The target is the ribosomal silencing factor RsfS from Actinomycetota.

Target sequence: MTSRASLDNLPQLLLAAAQGAADLQATDLLALDVGDVLGITDWFLVASSSNTRQVRRVAEEVEVAVKGAGGDGPLRIEGMEDARWILLDFGMFVVHIFHDETRSFYDIERLWSDVPKISFDADGNPIS

Starting minibinder: MKSWEEIEKELEKIFEEIPDELEEAAEKYGYSLEEYKDLIKEFIREIGKYNSDLKEPLDDEEFREALKRIVEQIPDGLGPILARWREKKKEKQ

Predicted starting complex, target first:
């Protein structure tokens, strides 16, 4: 049985990040419960946008949203210059923001196909 | 389910198909090429327990494509995750 309680275990800072991404119209928001697999972080939050300018804006808003919720800035940011795959490492969770084409090519959630997953609606709220 | 020996054999073939990308990624993160290949193998050995395409492929082609898709993500974007994972393993020693 997959985890039924994964929704209740989402960190508040991750929820703020998801809300920030949704506010800028990011799509296909998905949280992957990777803590048992990696042991270095508990969640990946994945989001997409249709162009690199918007990918960059989503990443900036995620930073603002996490800080506004009382979190620290990311430990590491990668990919901001090209903005086809931006990684924001907040320690306990990692945010991945893709250009749509890059998301489709790598299909990152399929890499983690057996971990518990939580989807989000268009308003950035997790779906049970 | 594919054995680790089968997976490792396919990984070696895939590494031979992307030598320049692997070498560039290895340099970016401060590894020798052989060190980086070994790290990738260790990483895939662990995450493969959680990847249905590697555990239960429909056929050899699906298995090979799944493995290749994973390996290609490492130089392009998962490098920082792999680096943190390596550092955590070192701390356990």
């Amino acid at each position: 049985m997959t985890s039924r309680a994964s929704l209740d275990n989402l960190p508040q800072l991750l929820l703020a990040a998801a809300q920030g991404a949704a506010d800028l119209q990011a799509t296909d928001l998905l949280a992957l419960d990777v803590g048992d697999v990696l042991g270095i972080t508990d969640w990946f939050l994945v989001a997409s946008s249709s162009n690199t300018r918007q990918v960059r804006r989503v990443a900036e808003e995620v930073e603002v949203a996490v800080k506004g919720a009382g979190g620290d800035g990311p430990l590491r940011i990668e990919g901001m210059e090209d903005a086809r795959w931006i990684l924001l490492d907040f320690g306990m969770f990692v945010v991945h923001i893709f250009h749509d084409e890059t998301r489709s090519f790598y299909d990152i959630e399929r890499l983690w196909s057996d971990v518990p997953k939580i989807s989000f609606d268009a308003d950035g709220n997790p779906i049970s | 389910m594919k054995s680790w020996e089968e997976i490792e054999k396919e990984l070696e073939k895939i590494f031979e198909e992307i030598p320049d990308e692997l070498e560039e990624a290895a340099e970016k993160y401060g590894y020798s090429l052989e060190e980086y290949k070994d790290l990738i193998k260790e990483f895939i050995r662990e995450i493969g327990k959680y990847n249905s395409d590697l555990k239960e492929p429909l056929d050899d082609e699906e298995f090979r494509e799944a493995l290749k898709r994973i390996v290609e993500q490492i130089p392009d974007g998962l490098g920082p995750i792999l680096a943190r994972w390596r550092e955590k393993k070192k701390e356990k020693q």

All structures here are computed, and every verdict on binding is a prediction drawn from a modelled interface, not a measurement.

## Step 1: position 24

Changing binder glutamate 24 to lysine is predicted to be tolerated, and the starting design remains the incumbent. Neither side chain makes steady contact with the target, which probably explains why reversing the charge matters so little.

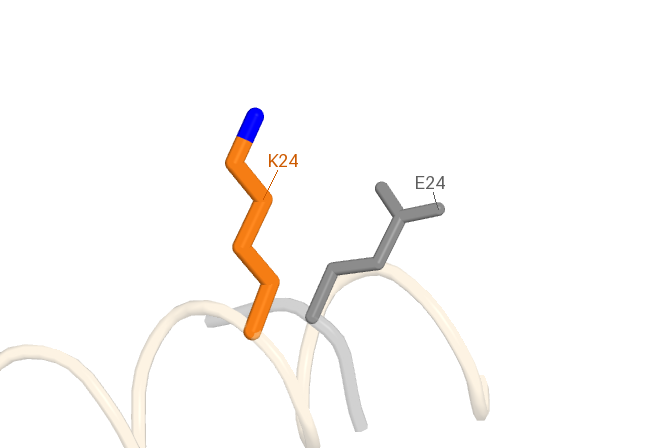
Glutamate 24 to lysine, with the old side chain gray and the new one orange; target residues, blue in these close-ups, are too distant to appear. Throughout, dashed lines are the polar contacts of just the one model drawn; only those that persist from model to model count as bonds in the text.

## Step 2: position 73

Replacing glutamine 73 with alanine is predicted to stabilize the complex greatly, making this the incumbent. On helix 4, the glutamine packs against target Trp85 and Tyr106 and hydrogen-bonds to the Tyr106 backbone. Alanine gives up the bond but keeps both aromatic contacts. Elsewhere, binder Tyr50 gains backbone bonds to target Asp36 and Ser113, and binder Arg69 replaces Ile47 and Ile70 against target Leu111. A methyl group may let the binder seat better against the two rings.

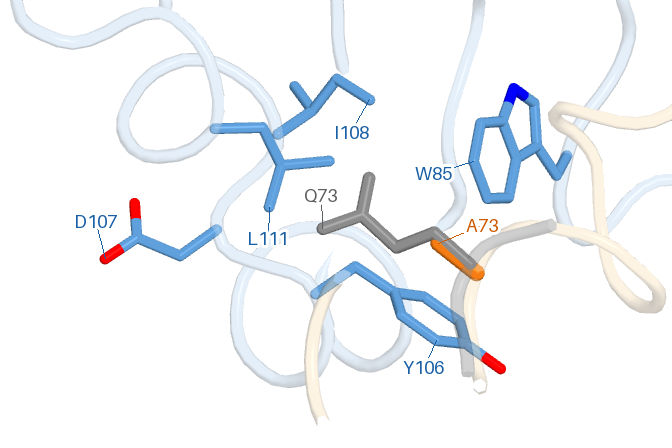
Glutamine 73 to alanine, beside target Trp85, Tyr106 and Leu111.

## Step 3: positions 51 and 85

With asparagine 51 to arginine and tryptophan 85 to tyrosine, the design is expected to be a far weaker binder and is dropped. In the incumbent, Asn51 hydrogen-bonds to the backbone of target Leu111, while the binder's Trp85 covers target Leu38 and Ile40. Arginine may be too long for that bond, or tyrosine too small for that patch, but the variant has no reliable pose to decide between them.

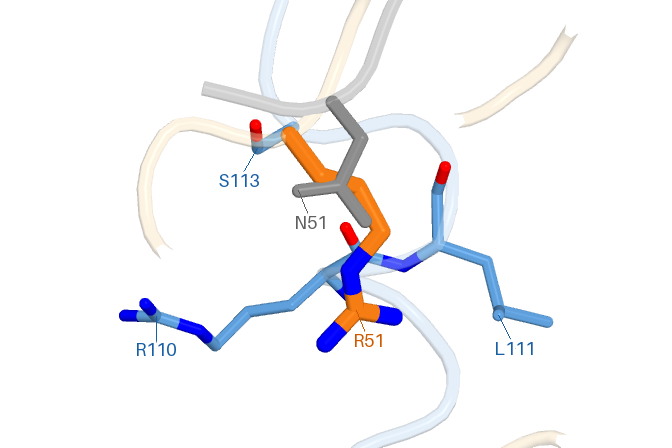
Asparagine 51 to arginine, near target Arg110, Leu111 and Ser113.

## Step 4: positions 47, 50, 78 and 80

Together, isoleucine 47 to glutamine, tyrosine 50 to aspartate, leucine 78 to tyrosine and proline 80 to leucine are predicted to be severely damaging. The incumbent's Ile47 and Tyr50 pack on target Val37, its Leu78 on target Trp85 and Trp112, and its Pro80 on target Arg76, Glu78 and Leu87. The replacements put polarity at the first site and bulk at the others. The variant cannot be placed with confidence, and no one change can be blamed.

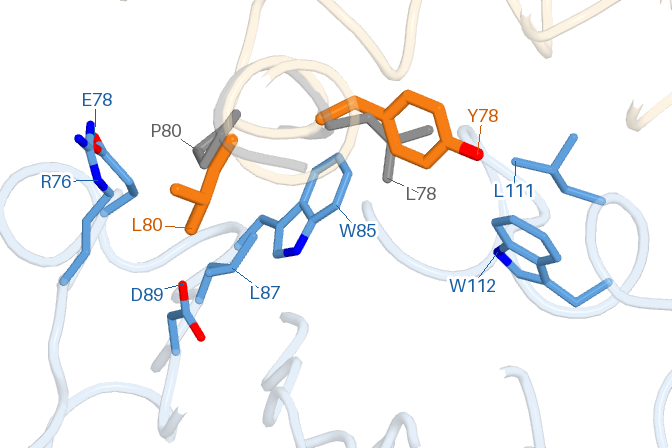
Leucine 78 to tyrosine and proline 80 to leucine, among target Arg76, Glu78, Trp85, Leu87 and Trp112.

## Step 5: position 43

Phenylalanine 43 to leucine is predicted to destabilize the complex sharply, so the incumbent stays. Both residues reach from helix 3 to target Leu38, though the variant loses the contact of binder Ile47 with target Val37 and gains others elsewhere. The larger ring may fill space that leaves neighbouring residues better placed, but the contacts do not account for so large a loss.

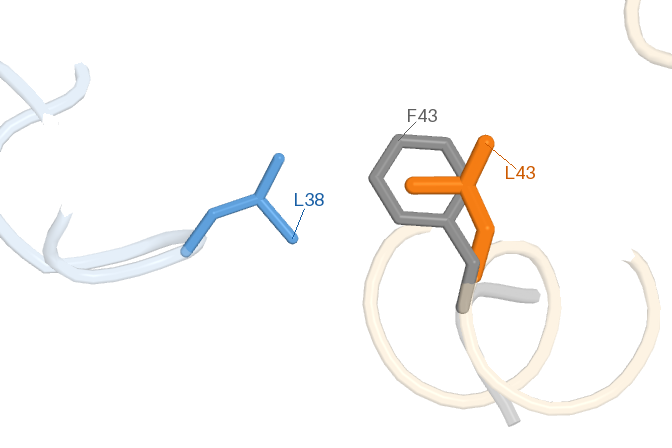
Phenylalanine 43 to leucine, against target Leu38.

## Step 6: positions 49, 50, 55 and 77

Lysine 49 to alanine, tyrosine 50 to phenylalanine, lysine 55 to glutamate and glycine 77 to histidine yield what is expected to be a much weaker binder, with no dependable pose. In the incumbent, Lys55 forms a salt bridge with target Asp114, which Lys49 grazes, so the replacements plausibly turn attraction into repulsion. They also remove the hydroxyl of binder Tyr50 and add a ring near target Trp85 and Leu87. These effects cannot be separated, and the set is discarded.

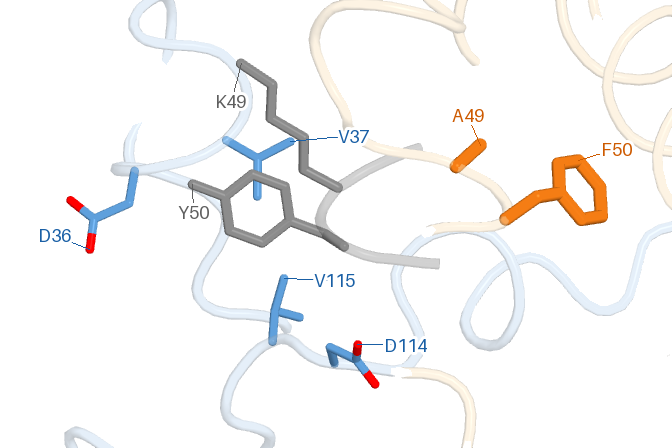
Tyrosine 50 to phenylalanine and lysine 49 to alanine near target Asp36, Val37, Asp114 and Val115, with the variant laid onto the earlier design's pose.

## Step 7: positions 55 and 77

The pairing of lysine 55 to glutamine with glycine 77 to alanine is predicted to be highly damaging and is not kept. Again the binding pose is uncertain. Glutamine cannot form the salt bridge to target Asp114. Binder Gly77, in the loop before helix 5, only brushes target Trp85 and Leu87, but it may permit a backbone turn that other residues resist. Either change could be responsible.

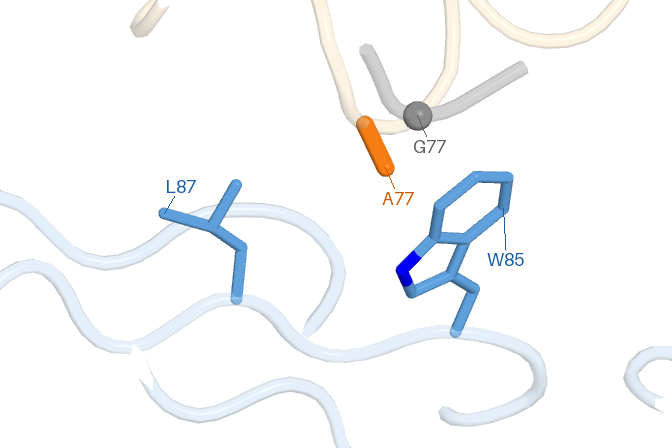
Glycine 77 to alanine, next to target Trp85 and Leu87.

## Step 8: positions 29 and 80

Tyrosine 29 to phenylalanine with proline 80 to valine is predicted to destabilize the complex, leaving the incumbent in place. Binder residue 29 loses a faint contact with target Glu78. Valine keeps the proline's packing on target Glu78 and Leu87 but misses Arg76, and binder Leu78 comes away from target Trp85. Proline's compact ring may suit the start of helix 5 better, although that replacement is not isolated.

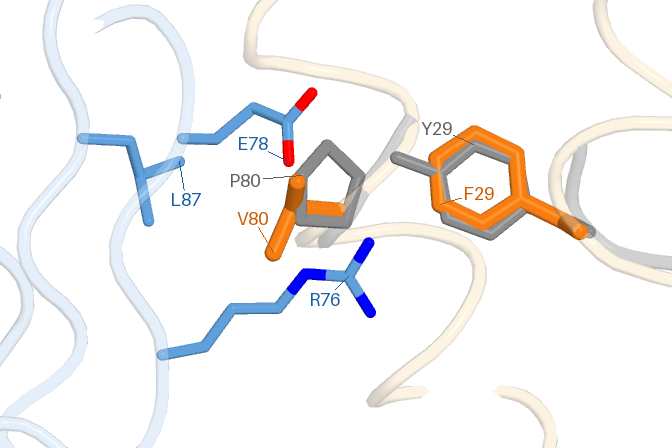
Proline 80 to valine and tyrosine 29 to phenylalanine, facing target Arg76, Glu78 and Leu87.

## Step 9: position 84

A weaker binder is expected from arginine 84 to leucine, which is rejected. From helix 5, the arginine forms a salt bridge with target Asp89, hydrogen-bonds to the backbones of target Ile40 and Gly91, and packs on Ile40. Leucine packs on target Ile40 and Arg76 but makes none of the polar bonds. The site appears to need a charged hydrogen-bond donor more than extra nonpolar surface.

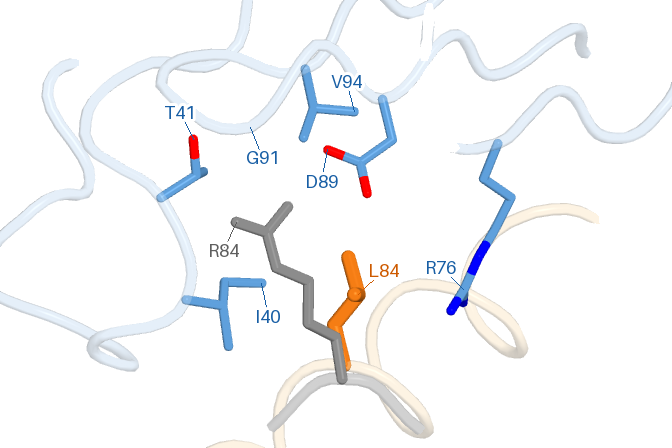
Arginine 84 to leucine, surrounded by target Ile40, Arg76, Asp89 and Gly91.

## Step 10: positions 49, 76, 80 and 81

Combining lysine 49 to glutamate, aspartate 76 to phenylalanine, proline 80 to aspartate and isoleucine 81 to phenylalanine is predicted to destabilize the complex severely. The incumbent is retained, with its Asp76 hydrogen-bonded to target Tyr106 and its Ile81 packed among target Phe44, Leu87 and Val94. Losing that bond, crowding that patch, or placing acids near target Glu78 and Asp114 could each hurt. Without a trustworthy pose, the cause stays open.

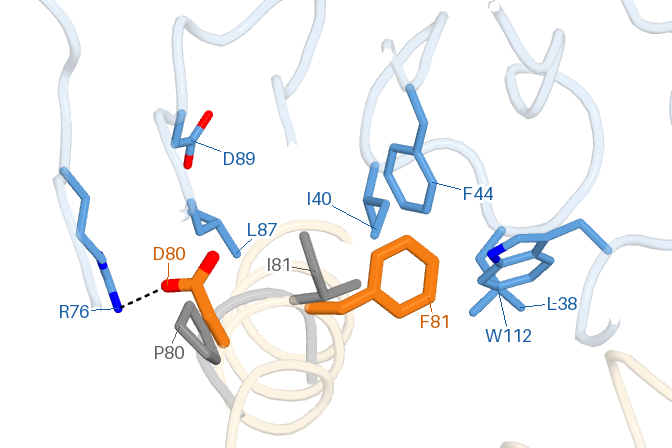
Isoleucine 81 to phenylalanine and proline 80 to aspartate, near target Phe44, Arg76, Leu87 and Asp89.

## Step 11: positions 47, 53, 73 and 76

Isoleucine 47 to phenylalanine, aspartate 53 to glutamine, alanine 73 to valine and aspartate 76 to tyrosine are jointly predicted to be very damaging, and are set aside. The binder gives up the charge that pairs Asp53 with target Arg110, and enlarges one residue facing target Val37 and two facing target Trp85 and Tyr106. Crowding would agree with step 2, but no convincing pose emerges to confirm it.

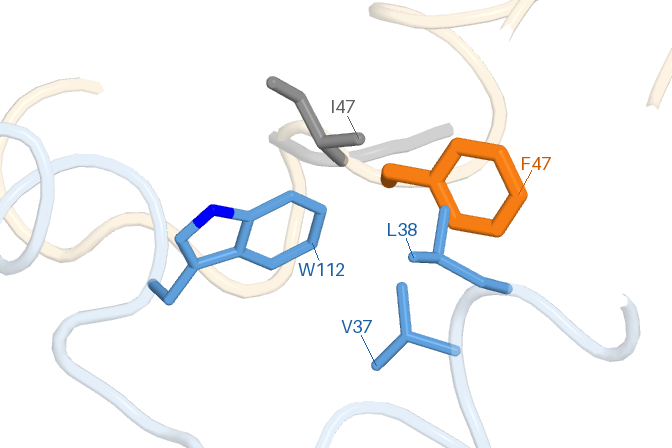
Isoleucine 47 to phenylalanine, near target Val37, Leu38 and Trp112.

## Step 12: positions 2, 72, 73 and 89

The variant with lysine 2 to arginine, glutamate 72 to lysine, alanine 73 to glutamine and lysine 89 to arginine is expected to be a weaker binder, so the incumbent holds. Binder positions 2 and 89 make no steady target contact, and 72 only a marginal one. Gln73 regains its bond to the backbone of target Tyr106, while binder Tyr50 loses the two bonds gained in step 2. That reversal makes the glutamine the likeliest cause.

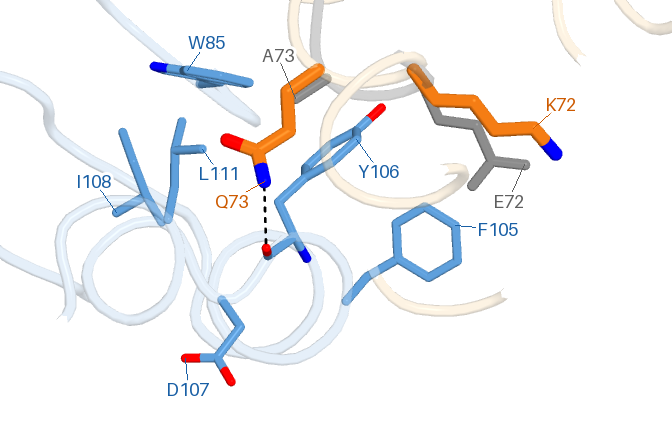
Alanine 73 to glutamine and glutamate 72 to lysine, beside target Trp85, Phe105 and Tyr106.

## Step 13: position 55

Lysine 55 to arginine is predicted to be tolerated, without displacing the incumbent. The salt bridge to target Asp114 survives, although binder Ser52 loses a hydrogen bond to that residue. Either positive side chain seems to serve, consistent with lost charge contributing in steps 6 and 7.

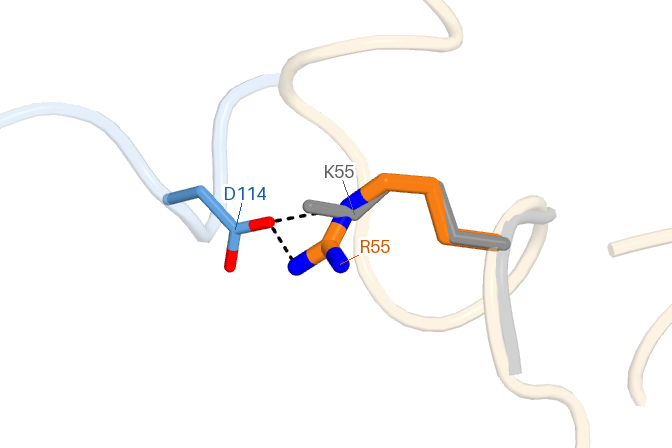
Lysine 55 to arginine, opposite target Asp114.

## Step 14: positions 27, 45, 46 and 66

Glutamate 27 to lysine, arginine 45 to lysine, glutamate 46 to asparagine and alanine 66 to tyrosine are together predicted to be advantageous, and all pass into the new incumbent. Binder positions 27 and 45 stay clear of the target. Asn46 turns a glancing contact with target Val37 into a hydrogen bond to its backbone. Tyr66 reaches where alanine could not, packing on target Asp107, Arg110 and Leu111 and bonding to the Asp107 backbone.

These additions plausibly outweigh lost contacts, including binder Lys28 with target Glu78 and binder Phe43 with target Leu38, but no replacement earns the credit alone.

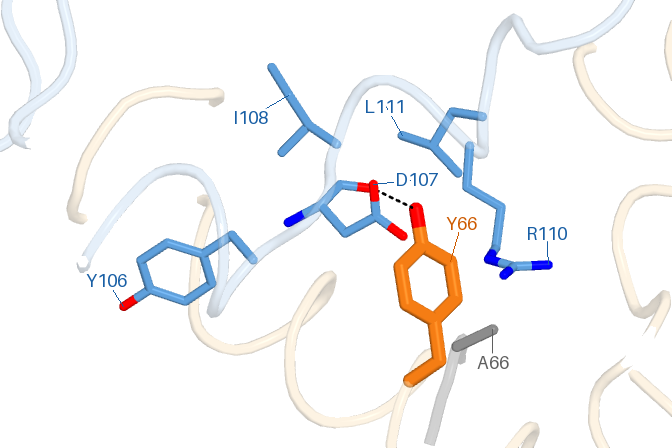
Alanine 66 to tyrosine beside target Asp107, Arg110 and Leu111, with the old binder laid onto the new pose.

## Step 15: positions 24 and 60

Glutamate 24 to lysine with aspartate 60 to glutamate is predicted to destabilize the complex greatly and is abandoned. Neither binder position contacts the target steadily, before or after. Binder Asn51 loses a bond to target Ser113, and binder Tyr66 shifts its backbone bond from target Asp107 to Arg110, which hardly explains the drop. Step 1 casts suspicion on position 60, though it used a different background.

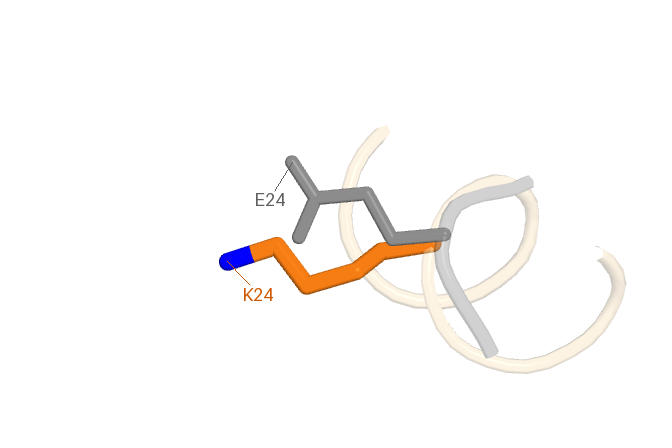
Glutamate 24 to lysine, with no target residue near enough to draw.

## Step 16: position 52

With serine 52 to lysine, the design is expected to be a far weaker binder, and the incumbent stands. The serine takes part in a backbone hydrogen bond with target Asp114, whereas lysine merely skims target Ser113 and Asp114. Binder Tyr66 also loses its contacts with target Asp107. Despite the nearby acid, this loop position seems to need a close fit more than a positive charge.

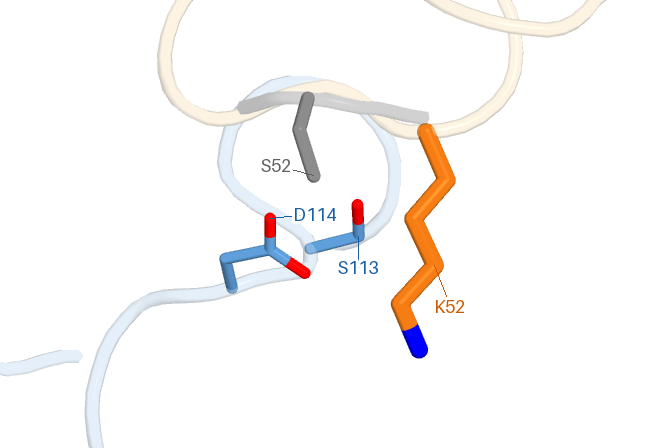
Serine 52 to lysine near target Ser113 and Asp114, with the old binder laid onto the new pose.

## Step 17: positions 2 and 75

Lysine 2 to arginine plus proline 75 to isoleucine is predicted to stabilize the complex, and both are carried forward. Neither binder position holds a steady target contact, so the effect is presumably indirect, perhaps through a more regular helix 4 without its proline. Binder Lys28 recovers its salt bridge to target Glu78, Phe43 returns to target Leu38, and Tyr50 gains a backbone bond to target Ser113. The contacts of binder Tyr66 with target Asp107 disappear, suggesting that they are dispensable.

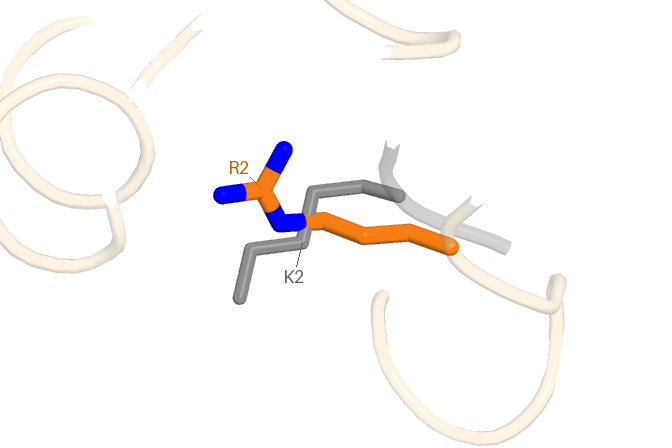
Lysine 2 to arginine, too far from the target for any of its residues to be shown.

## Step 18: position 69

Arginine 69 to isoleucine is predicted to leave binding essentially unchanged, so the incumbent keeps its arginine. That residue packs on target Phe105 and Tyr106 and hydrogen-bonds to the Phe105 backbone, while isoleucine retains only the Tyr106 packing. The bond may add little, or a new one between binder Tyr29 and target Glu78 may compensate.

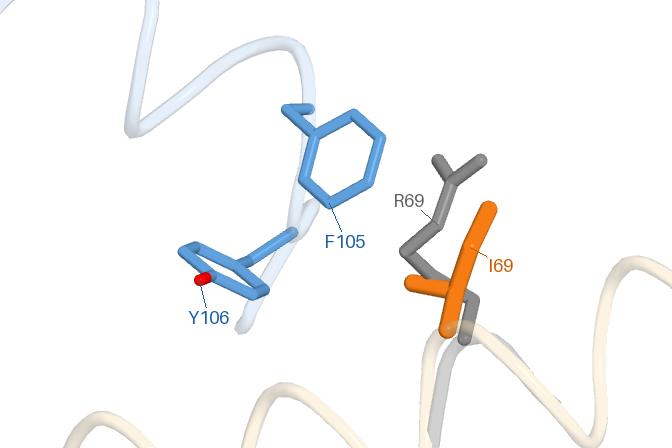
Arginine 69 to isoleucine, beside target Phe105 and Tyr106.

## The resulting design

The best design is that of step 17, expected to be a far stronger binder than the start, with a confidently modelled interface. It carries Arg2, Lys27, Lys45, Asn46, Tyr66, Ala73 and Ile75.

Final sequence: MRSWEEIEKELEKIFEEIPDELEEAAKKYGYSLEEYKDLIKEFIKNIGKYNSDLKEPLDDEEFREYLKRIVEAIIDGLGPILARWREKKKEKQ

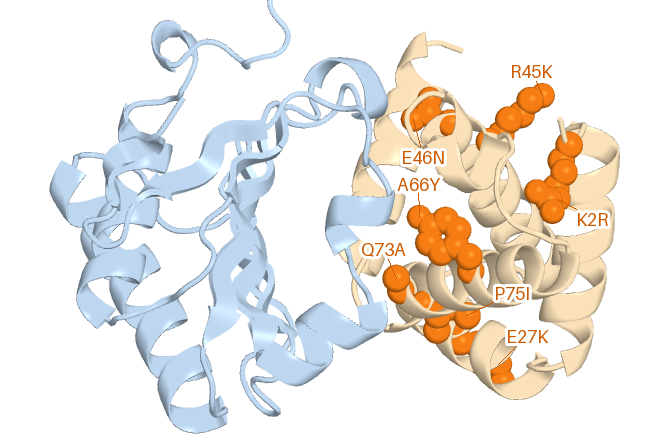
The final complex, with the target pale blue, the binder pale orange and side chains that differ from the start as orange spheres.

## What the predictions favor

The single replacements give the firmest guidance. They favor a small residue at binder position 73 against target Trp85 and Tyr106, arginine at 84 for target Asp89 and its neighbouring backbone, phenylalanine over leucine at 43 by target Leu38, and serine over lysine at 52 by target Asp114. Position 55 accepts lysine or arginine, and 69 accepts arginine or isoleucine.

Support for the rest comes from grouped replacements and modelled contacts. The binder's Ile47, Tyr50, Leu78, Pro80, Ile81 and Trp85 cover the target's nonpolar surface, including Val37, Leu38, Phe44, Leu87 and Trp112. Its Asn46, Tyr50, Asn51 and Tyr66 bond to exposed target backbone, while its Asp53 and Asp76 meet target Arg110 and Tyr106.

The predictions argue against trading these polar partners for nonpolar bulk, placing acids near target Asp114, and enlarging binder Gly77 or Pro80, though most of those warnings rest on combined changes. Positions away from the interface also deserve care, since changing them can move predicted binding in either direction.